# Editing a nanobody against an Accumulibacter regulatory protein

The target is a regulatory protein from Candidatus Accumulibacter, or possibly one domain of it.

Target sequence: MTASERKRAQRTRDRRAAIEAIGDEQNAPLHALLALLRRAETSEPAKRSAERAWAEIGRRYGFVTITK

Starting nanobody: QVQLVESGGGSVQAGGSLRLSCAASGSTSSIAIMGWFRQAPGKEREGVAALAVGIGSTYYANSVKGRFTVSLDNAKNTVYLQMNSLKPEDTALYYCAAIALGGGGSSSGEPIEYWGQGTQVTVSA

Backbone model:
Amino acid sequence: MTASERKRAQRTRDRRAAIEAIGDEQNAPLHALLALLRRAETSEPAKRSAERAWAEIGRRYGFVTITK
Amino acid sequence: QVQLVESGGGSVQAGGSLRLSCAASGSTSSIAIMGWFRQAPGKEREGVAALAVGIGSTYYANSVKGRFTVSLDNAKNTVYLQMNSLKPEDTALYYCAAIALGGGGSSSGEPIEYWGQGTQVTVSA
Repeated sequence: MTASERKRAQRTRDRRAAIEAIGDEQNAPLHALLALLRRAETSEPAKRSAERAWAEIGRRYGFVTITK
Repeated sequence: QVQLVESGGGSVQAGGSLRLSCAASGSTSSIAIMGWFRQAPGKEREGVAALAVGIGSTYYANSVKGRFTVSLDNAKNTVYLQMNSLKPEDTALYYCAAIALGGGGSSSGEPIEYWGQGTQVTVSA
């Protein structure tokens, strides 16, 4: 795949993961929670989902480094 | 890739104030969280403050609540740590960190951590 195709594929995966995590943030993988944080400026519902994602990150990790 | 450069460290007397800056450059649109950590001699690194880039929500360690404020200037991709009412116990090397969506060699979009070089803060009694 070209670099352009890889970027497009990544954006698609991030958007899908974020959508699937809406309303189910406590079960969502970290990358989906981070994607929700990045979408918060798009609407009030998106902001509310991002706030739940922030709370879930804090509950799981506190301030711990997010690594594999 | 993201690069983080801290500045603003220095020496002050107890009760004084300092403002740290962390300028992010490179692929900054993928950054979701920016934060500050510190490490004092002989101690483990600890989290100080963090900020969610998109919503502006913050977190503070209990030891700094009410004294430190983290903020973001989106136009400059710069996060600040305003440190007021400094105590000798705040003496440490302060690191900026960023957590970004999907790194280069990372599969499945795993997050990537970026760290700055650190800036020294010394508070004398």

Every structure here is a model, and every gain, loss or tie is a computed estimate rather than a measurement. Numbering runs sequentially along each chain, not by an antibody scheme.

The starting binder uses all three of its binding loops. In CDR1, A32 and I33 rest against target L34, while S29 makes a backbone hydrogen bond with target R38. CDR2 covers target L37, W54 and F63. CDR3 lies along the target helix carrying L30 and L34 and reaches I66 in the tail.

## G102N + E113R

What do an added amide and a charge reversal do in CDR3?

Result: The pair is predicted to be harmless, and the starting design remains the running best. Binder N102 only grazes target Q10, as glycine did. R113 trades target I66 and T67 for K68, with no evident benefit.

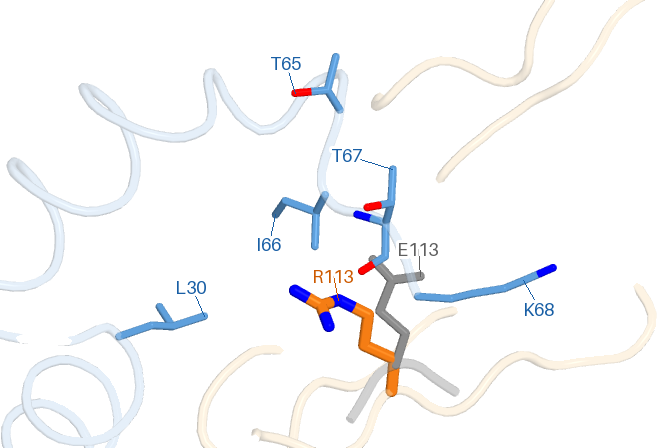
E113R near target I66, T67 and K68, with the old side chain gray, the new one orange and target residues blue. The close-ups each come from a single predicted structure, whose polar contacts are dashed; some don't hold up in repeat predictions, and the text doesn't count them.

## L101F

How does an aromatic ring compare with leucine in CDR3?

Result: Predicted affinity holds about level, so the edit is dropped. The ring meets the same target residues, L34, A35 and R38. The pose shifts, giving binder Y59 more contact but costing S29 its hydrogen bond, changes that may cancel.

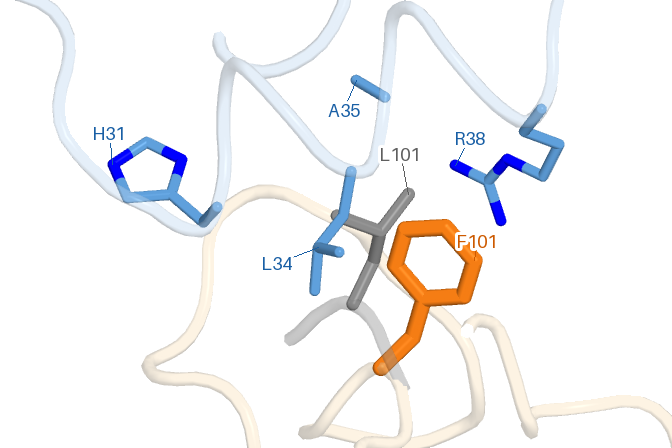
L101F with target H31, L34, A35 and R38.

## A52L + Y59F

What happens when CDR2 gains a leucine and loses a hydroxyl?

Result: The candidate is expected to reduce affinity and is discarded. Binder A52 sat against target L37 and W54, and Y59 against target F63. The new complex cannot be modelled reliably, leaving the responsible edit unknown.

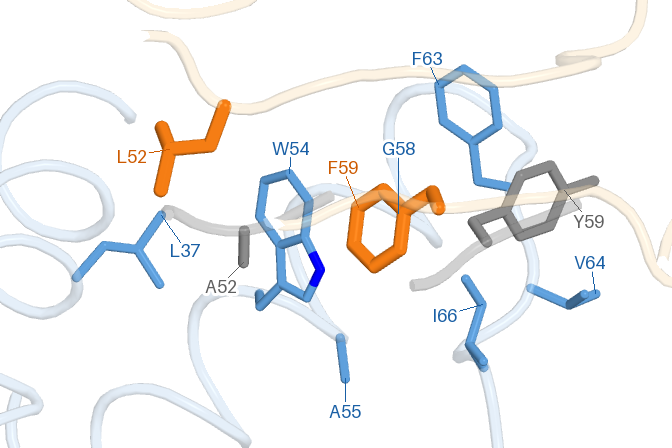
A52L + Y59F with target L37, W54 and F63.

## A52M + P111W

How do larger hydrophobic residues fare in CDR2 and CDR3?

Result: These edits are predicted to be harmful and are not kept. Again no dependable pose emerges. Crowding at binder position 52 could explain both this candidate and the last, but tryptophan also replaces a compact proline that touched target L30 and L34.

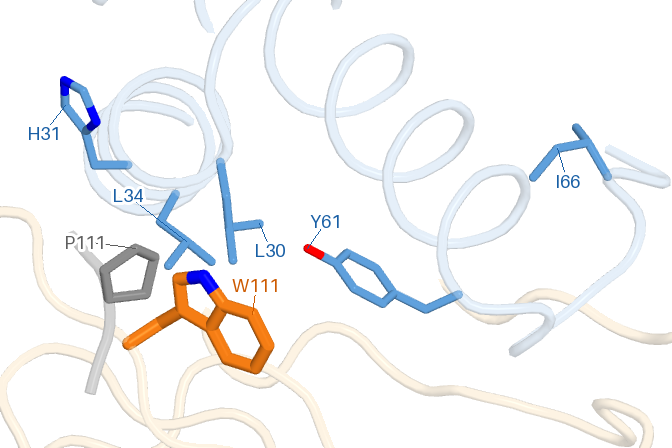
P111W with target L30, H31 and L34.

## I99Y + L101F

What about a pair of aromatic rings in CDR3?

Result: The pair is predicted to destabilize the complex and is set aside. Binder I99 lay against target L34 and I66, and the candidate's placement is uncertain. Since L101F alone was tolerated, suspicion falls on the tyrosine or the combination.

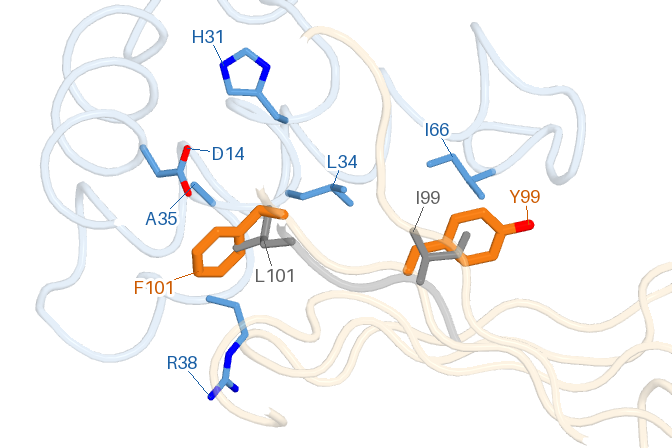
I99Y + L101F with target L34, A35, R38 and I66.

## E110N

Does removing a negative charge from CDR3 matter?

Result: No real change in affinity is expected, and the starting design stays. Neither glutamate nor asparagine at this binder position keeps a lasting contact with the target.

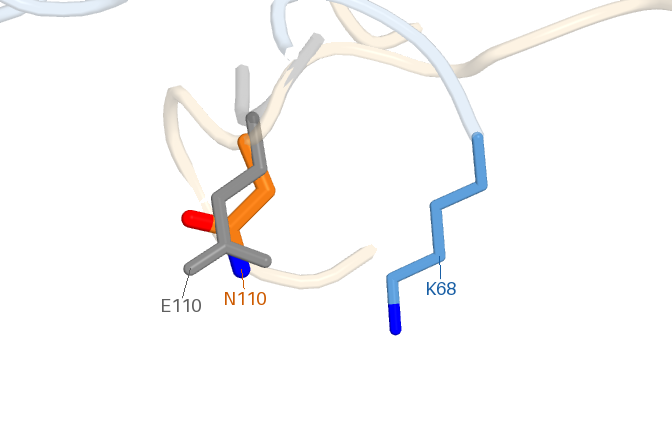
E110N with target K68.

## A32V + S57F

What comes of enlarging small residues in CDR1 and CDR2?

Result: The modelled interface improves, making this the running best. Binder V32 adds target L37 to alanine's contacts with L34 and R38. Where serine met only target W54, F57 also reaches L37, A50 and E51, while binder I55 gives up the latter two as the pose shifts. Better hydrophobic coverage plausibly helps, though this candidate cannot separate the edits.

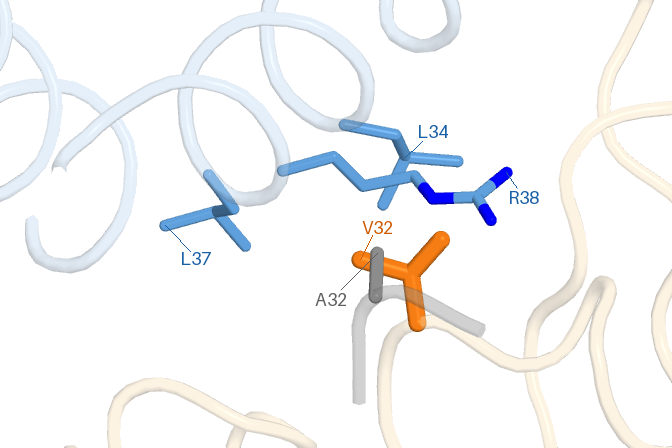
A32V with target L34, L37 and R38.

## V32I + L101H

How does a longer CDR1 side chain combine with a more polar one in CDR3?

Result: The combination is predicted to be harmless but is not adopted. Binder I32 keeps valine's partners. H101 loses leucine's contacts with target H31, L34 and A35 and merely brushes R38. New contacts from binder I55 and Y60 may compensate.

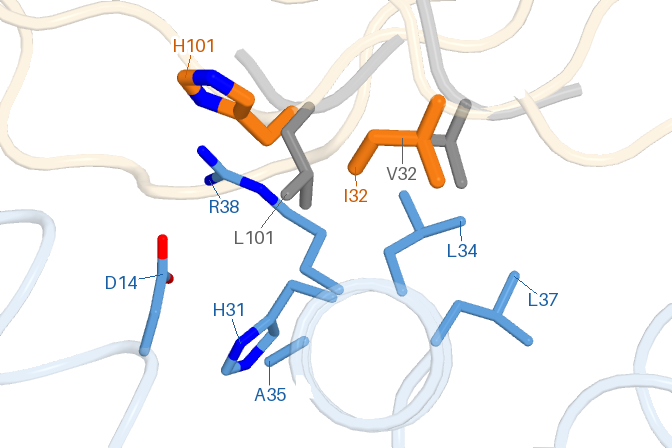
V32I + L101H with target H31, L34, A35, L37 and R38.

## T58Y

What does tyrosine do in place of a CDR2 threonine?

Result: The edit is expected to enhance affinity and joins the running best. Both residues make a backbone hydrogen bond with target W54, so direct contacts do not explain the gain. Binder I55 newly meets target L37 and E41, hinting that the loop settles differently.

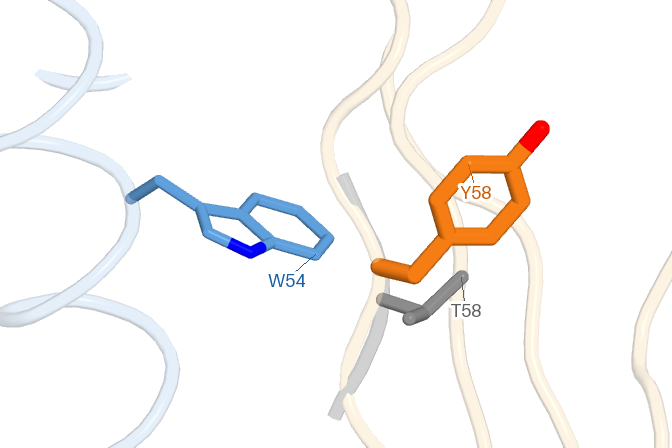
T58Y with target W54.

## F57V

Can valine stand in for the CDR2 phenylalanine?

Result: The modelled interface deteriorates, so F57 stays. The ring spanned target L37, K47, A50, E51 and W54, whereas valine reaches only W54. The pose shifts and binder I55 loses its recent contacts. Valine seems too short to cover this patch.

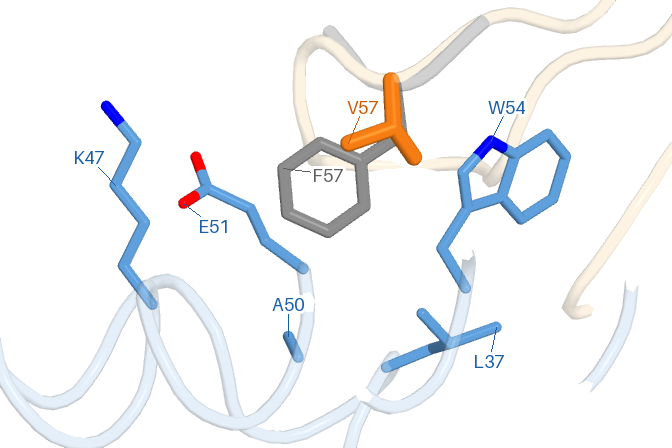
F57V with target L37, K47, A50, E51 and W54.

## V32A + F57R

What if alanine returns to CDR1 while arginine enters CDR2?

Result: Predicted affinity is roughly unchanged, and the running best stands. Binder A32 keeps just a faint touch on target L34, and R57 retains only target L37 and W54. In a shifted pose, binder I55 picks up target L34 and R38, which may offset the losses.

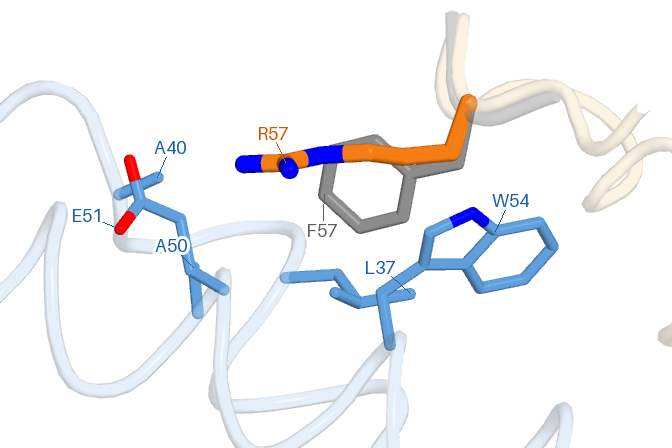
F57R with target L37, A40, A50, E51 and W54, the old binder overlaid on the new pose.

## F57P

How does proline fare at the same CDR2 position?

Result: Proline is predicted to be harmful and is rejected. It makes a backbone hydrogen bond with target W54, but binder Y58 loses its own, and the ring's broad packing disappears. That lost coverage is a likely cause.

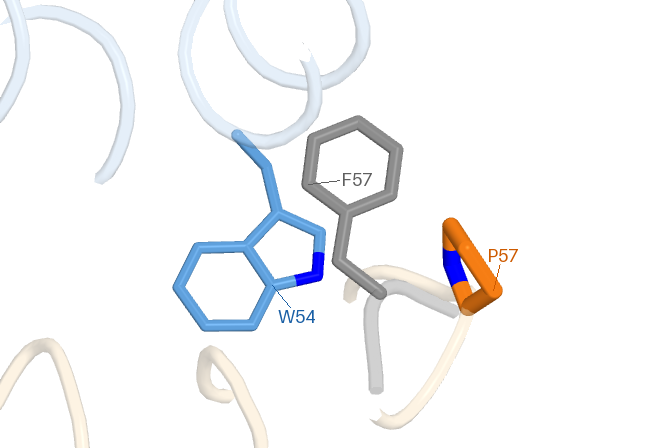
F57P with target W54, the old binder overlaid on the new pose.

## S30R + G103S

What follows from an arginine in CDR1 and a serine in CDR3?

Result: Together they are predicted to stabilize the complex, and both are carried forward. Binder S30 only skimmed target R38. R30 reaches target Q10 and forms a salt bridge with D14, despite lying near the like-charged R38. S103 brushes target Q10, where glycine had no stable contact. The bridge is an appealing explanation, but neither edit is isolated here.

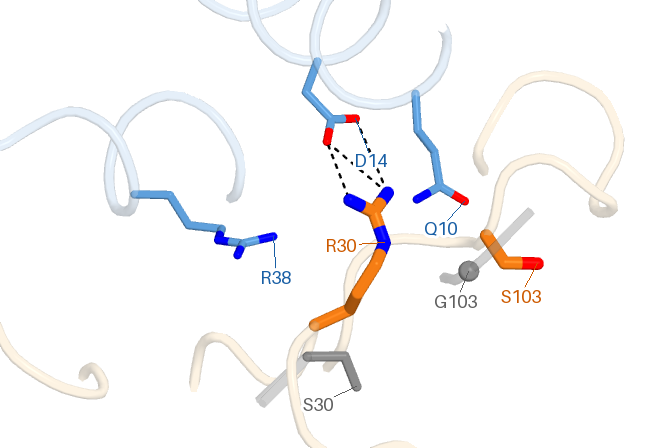
S30R + G103S with target Q10, D14 and R38.

## G105R

What does arginine do in the glycine-rich stretch of CDR3?

Result: The predicted effect is neutral, so glycine stays. Neither binder residue holds a contact with the target, leaving the added charge without a partner there.

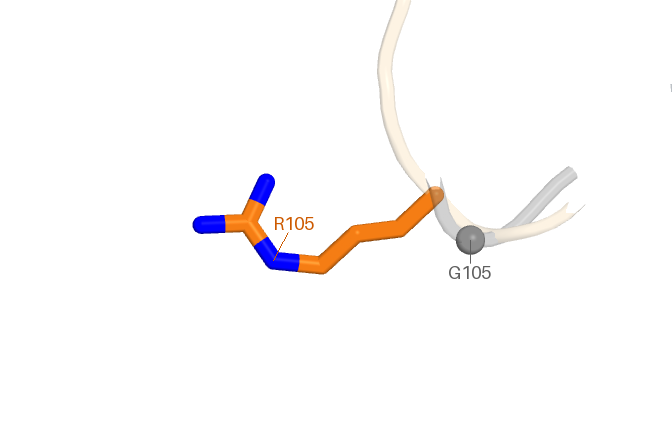
G105R, with no target residue close enough to draw.

## R30H

Can histidine take the place of the CDR1 arginine?

Result: This edit is expected to reduce affinity, and R30 is retained. Shorter and mostly uncharged, histidine loses target Q10 and the D14 salt bridge, keeping only slight contact with R38. This suggests that arginine's reach and charge matter.

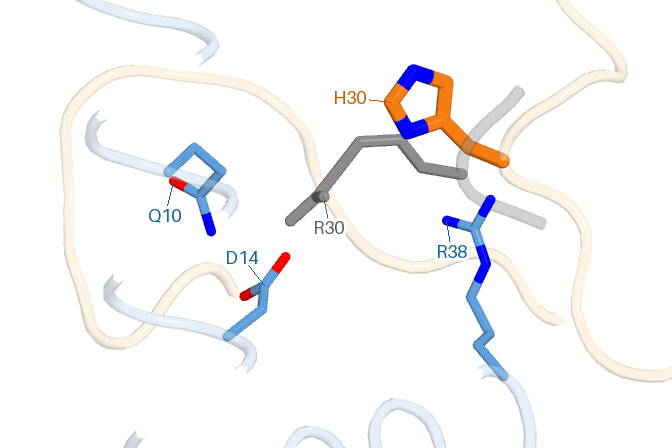
R30H with target Q10, D14 and R38.

## F57R

How does the CDR2 arginine behave as a single edit?

Result: It is predicted to destabilize the complex, so F57 stays. Binder R57 gains a salt bridge with target E51 but loses L37 and A50, and the hydrogen bonds from binder S29 and Y58 vanish. The bridge apparently cannot repay those losses. The earlier tie involved V32A, a different running best and a shifted pose.

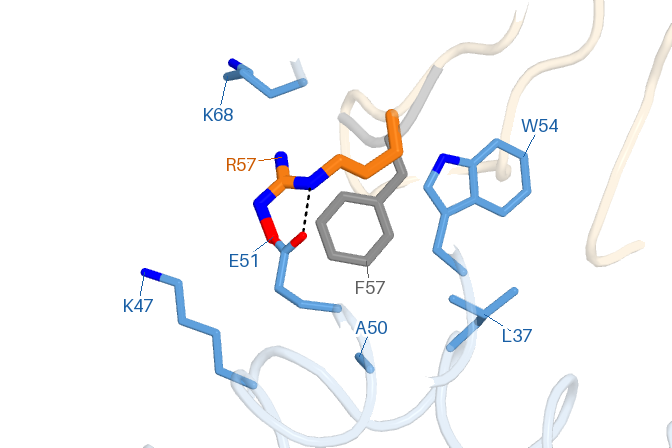
F57R with target L37, A50, E51 and W54.

## S108N

Does a slightly larger polar residue matter midway along CDR3?

Result: The swap is predicted to be harmless and is left out. Binder S108 hardly reached target H31, so asparagine's lack of a stable contact appears to cost little.

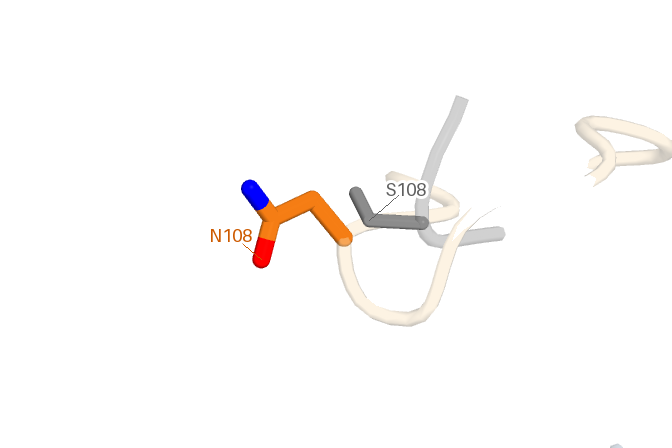
S108N, with no target residue close enough to draw.

## S103F

What does a bulky ring do in place of the recently added serine?

Result: Expected affinity stays much the same, and binder S103 remains. Both side chains only graze target Q10, suggesting that this position asks little of either.

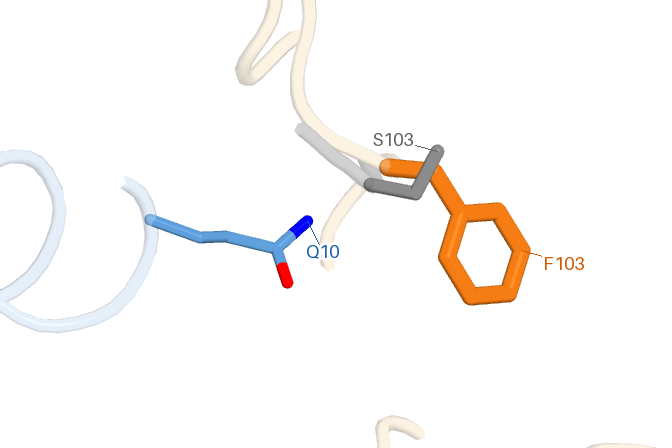
S103F with target Q10.

## Y59V

How does a small branched residue compare with this CDR2 tyrosine?

Result: Valine is predicted to be helpful and enters the running best. It keeps contact with target W54, F63 and V64, while giving up G58 and tyrosine's hydrogen bond to the W54 backbone. The contacts alone do not explain the gain, though a compact side chain may fit more easily.

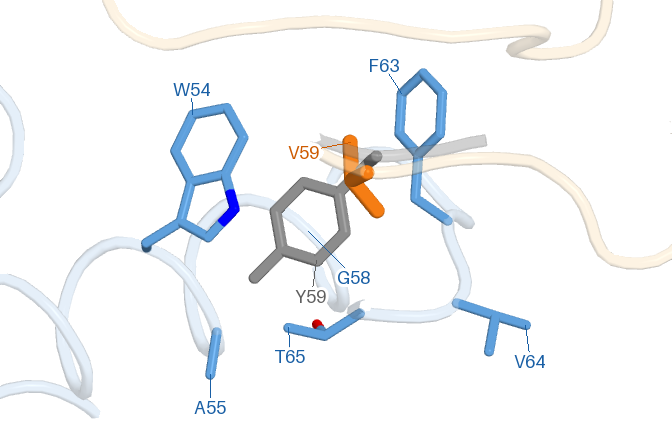
Y59V with target W54, G58, F63 and V64.

## The final design

The best design overall carries S30R + A32V + S57F + T58Y + Y59V + G103S. It is predicted to bind far better than the start, with a confidently modelled interface.

Final sequence: QVQLVESGGGSVQAGGSLRLSCAASGSTSRIVIMGWFRQAPGKEREGVAALAVGIGFYVYANSVKGRFTVSLDNAKNTVYLQMNSLKPEDTALYYCAAIALGSGGSSSGEPIEYWGQGTQVTVSA

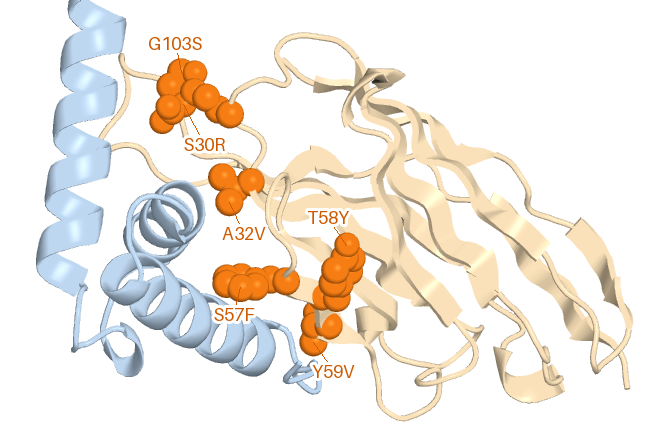
The final complex, with the target pale blue, the binder pale orange and side chains that differ from the start as orange spheres.

## What this target wants

The predictions favor hydrophobic coverage of target L34, L37 and W54. Binder V32, I33 and I55 contribute to it, and position 57 does best with a broad phenylalanine ring. Tyrosine is favored at binder position 58, possibly indirectly, and compact valine at 59, beside target F63 and V64. At the edge, a long, positive R30 reaches target D14.

In CDR3, binder I99, L101 and P111 lie against target L34, with position 101 tolerating some variation. Edits at the loosely engaged positions 105, 108 and 110 offer no predicted gain.

The models argue against histidine at binder position 30 and against valine, proline or arginine alone at 57. They also suggest caution with extra bulk at 52, 99 and 111, although those edits were only tried in pairs.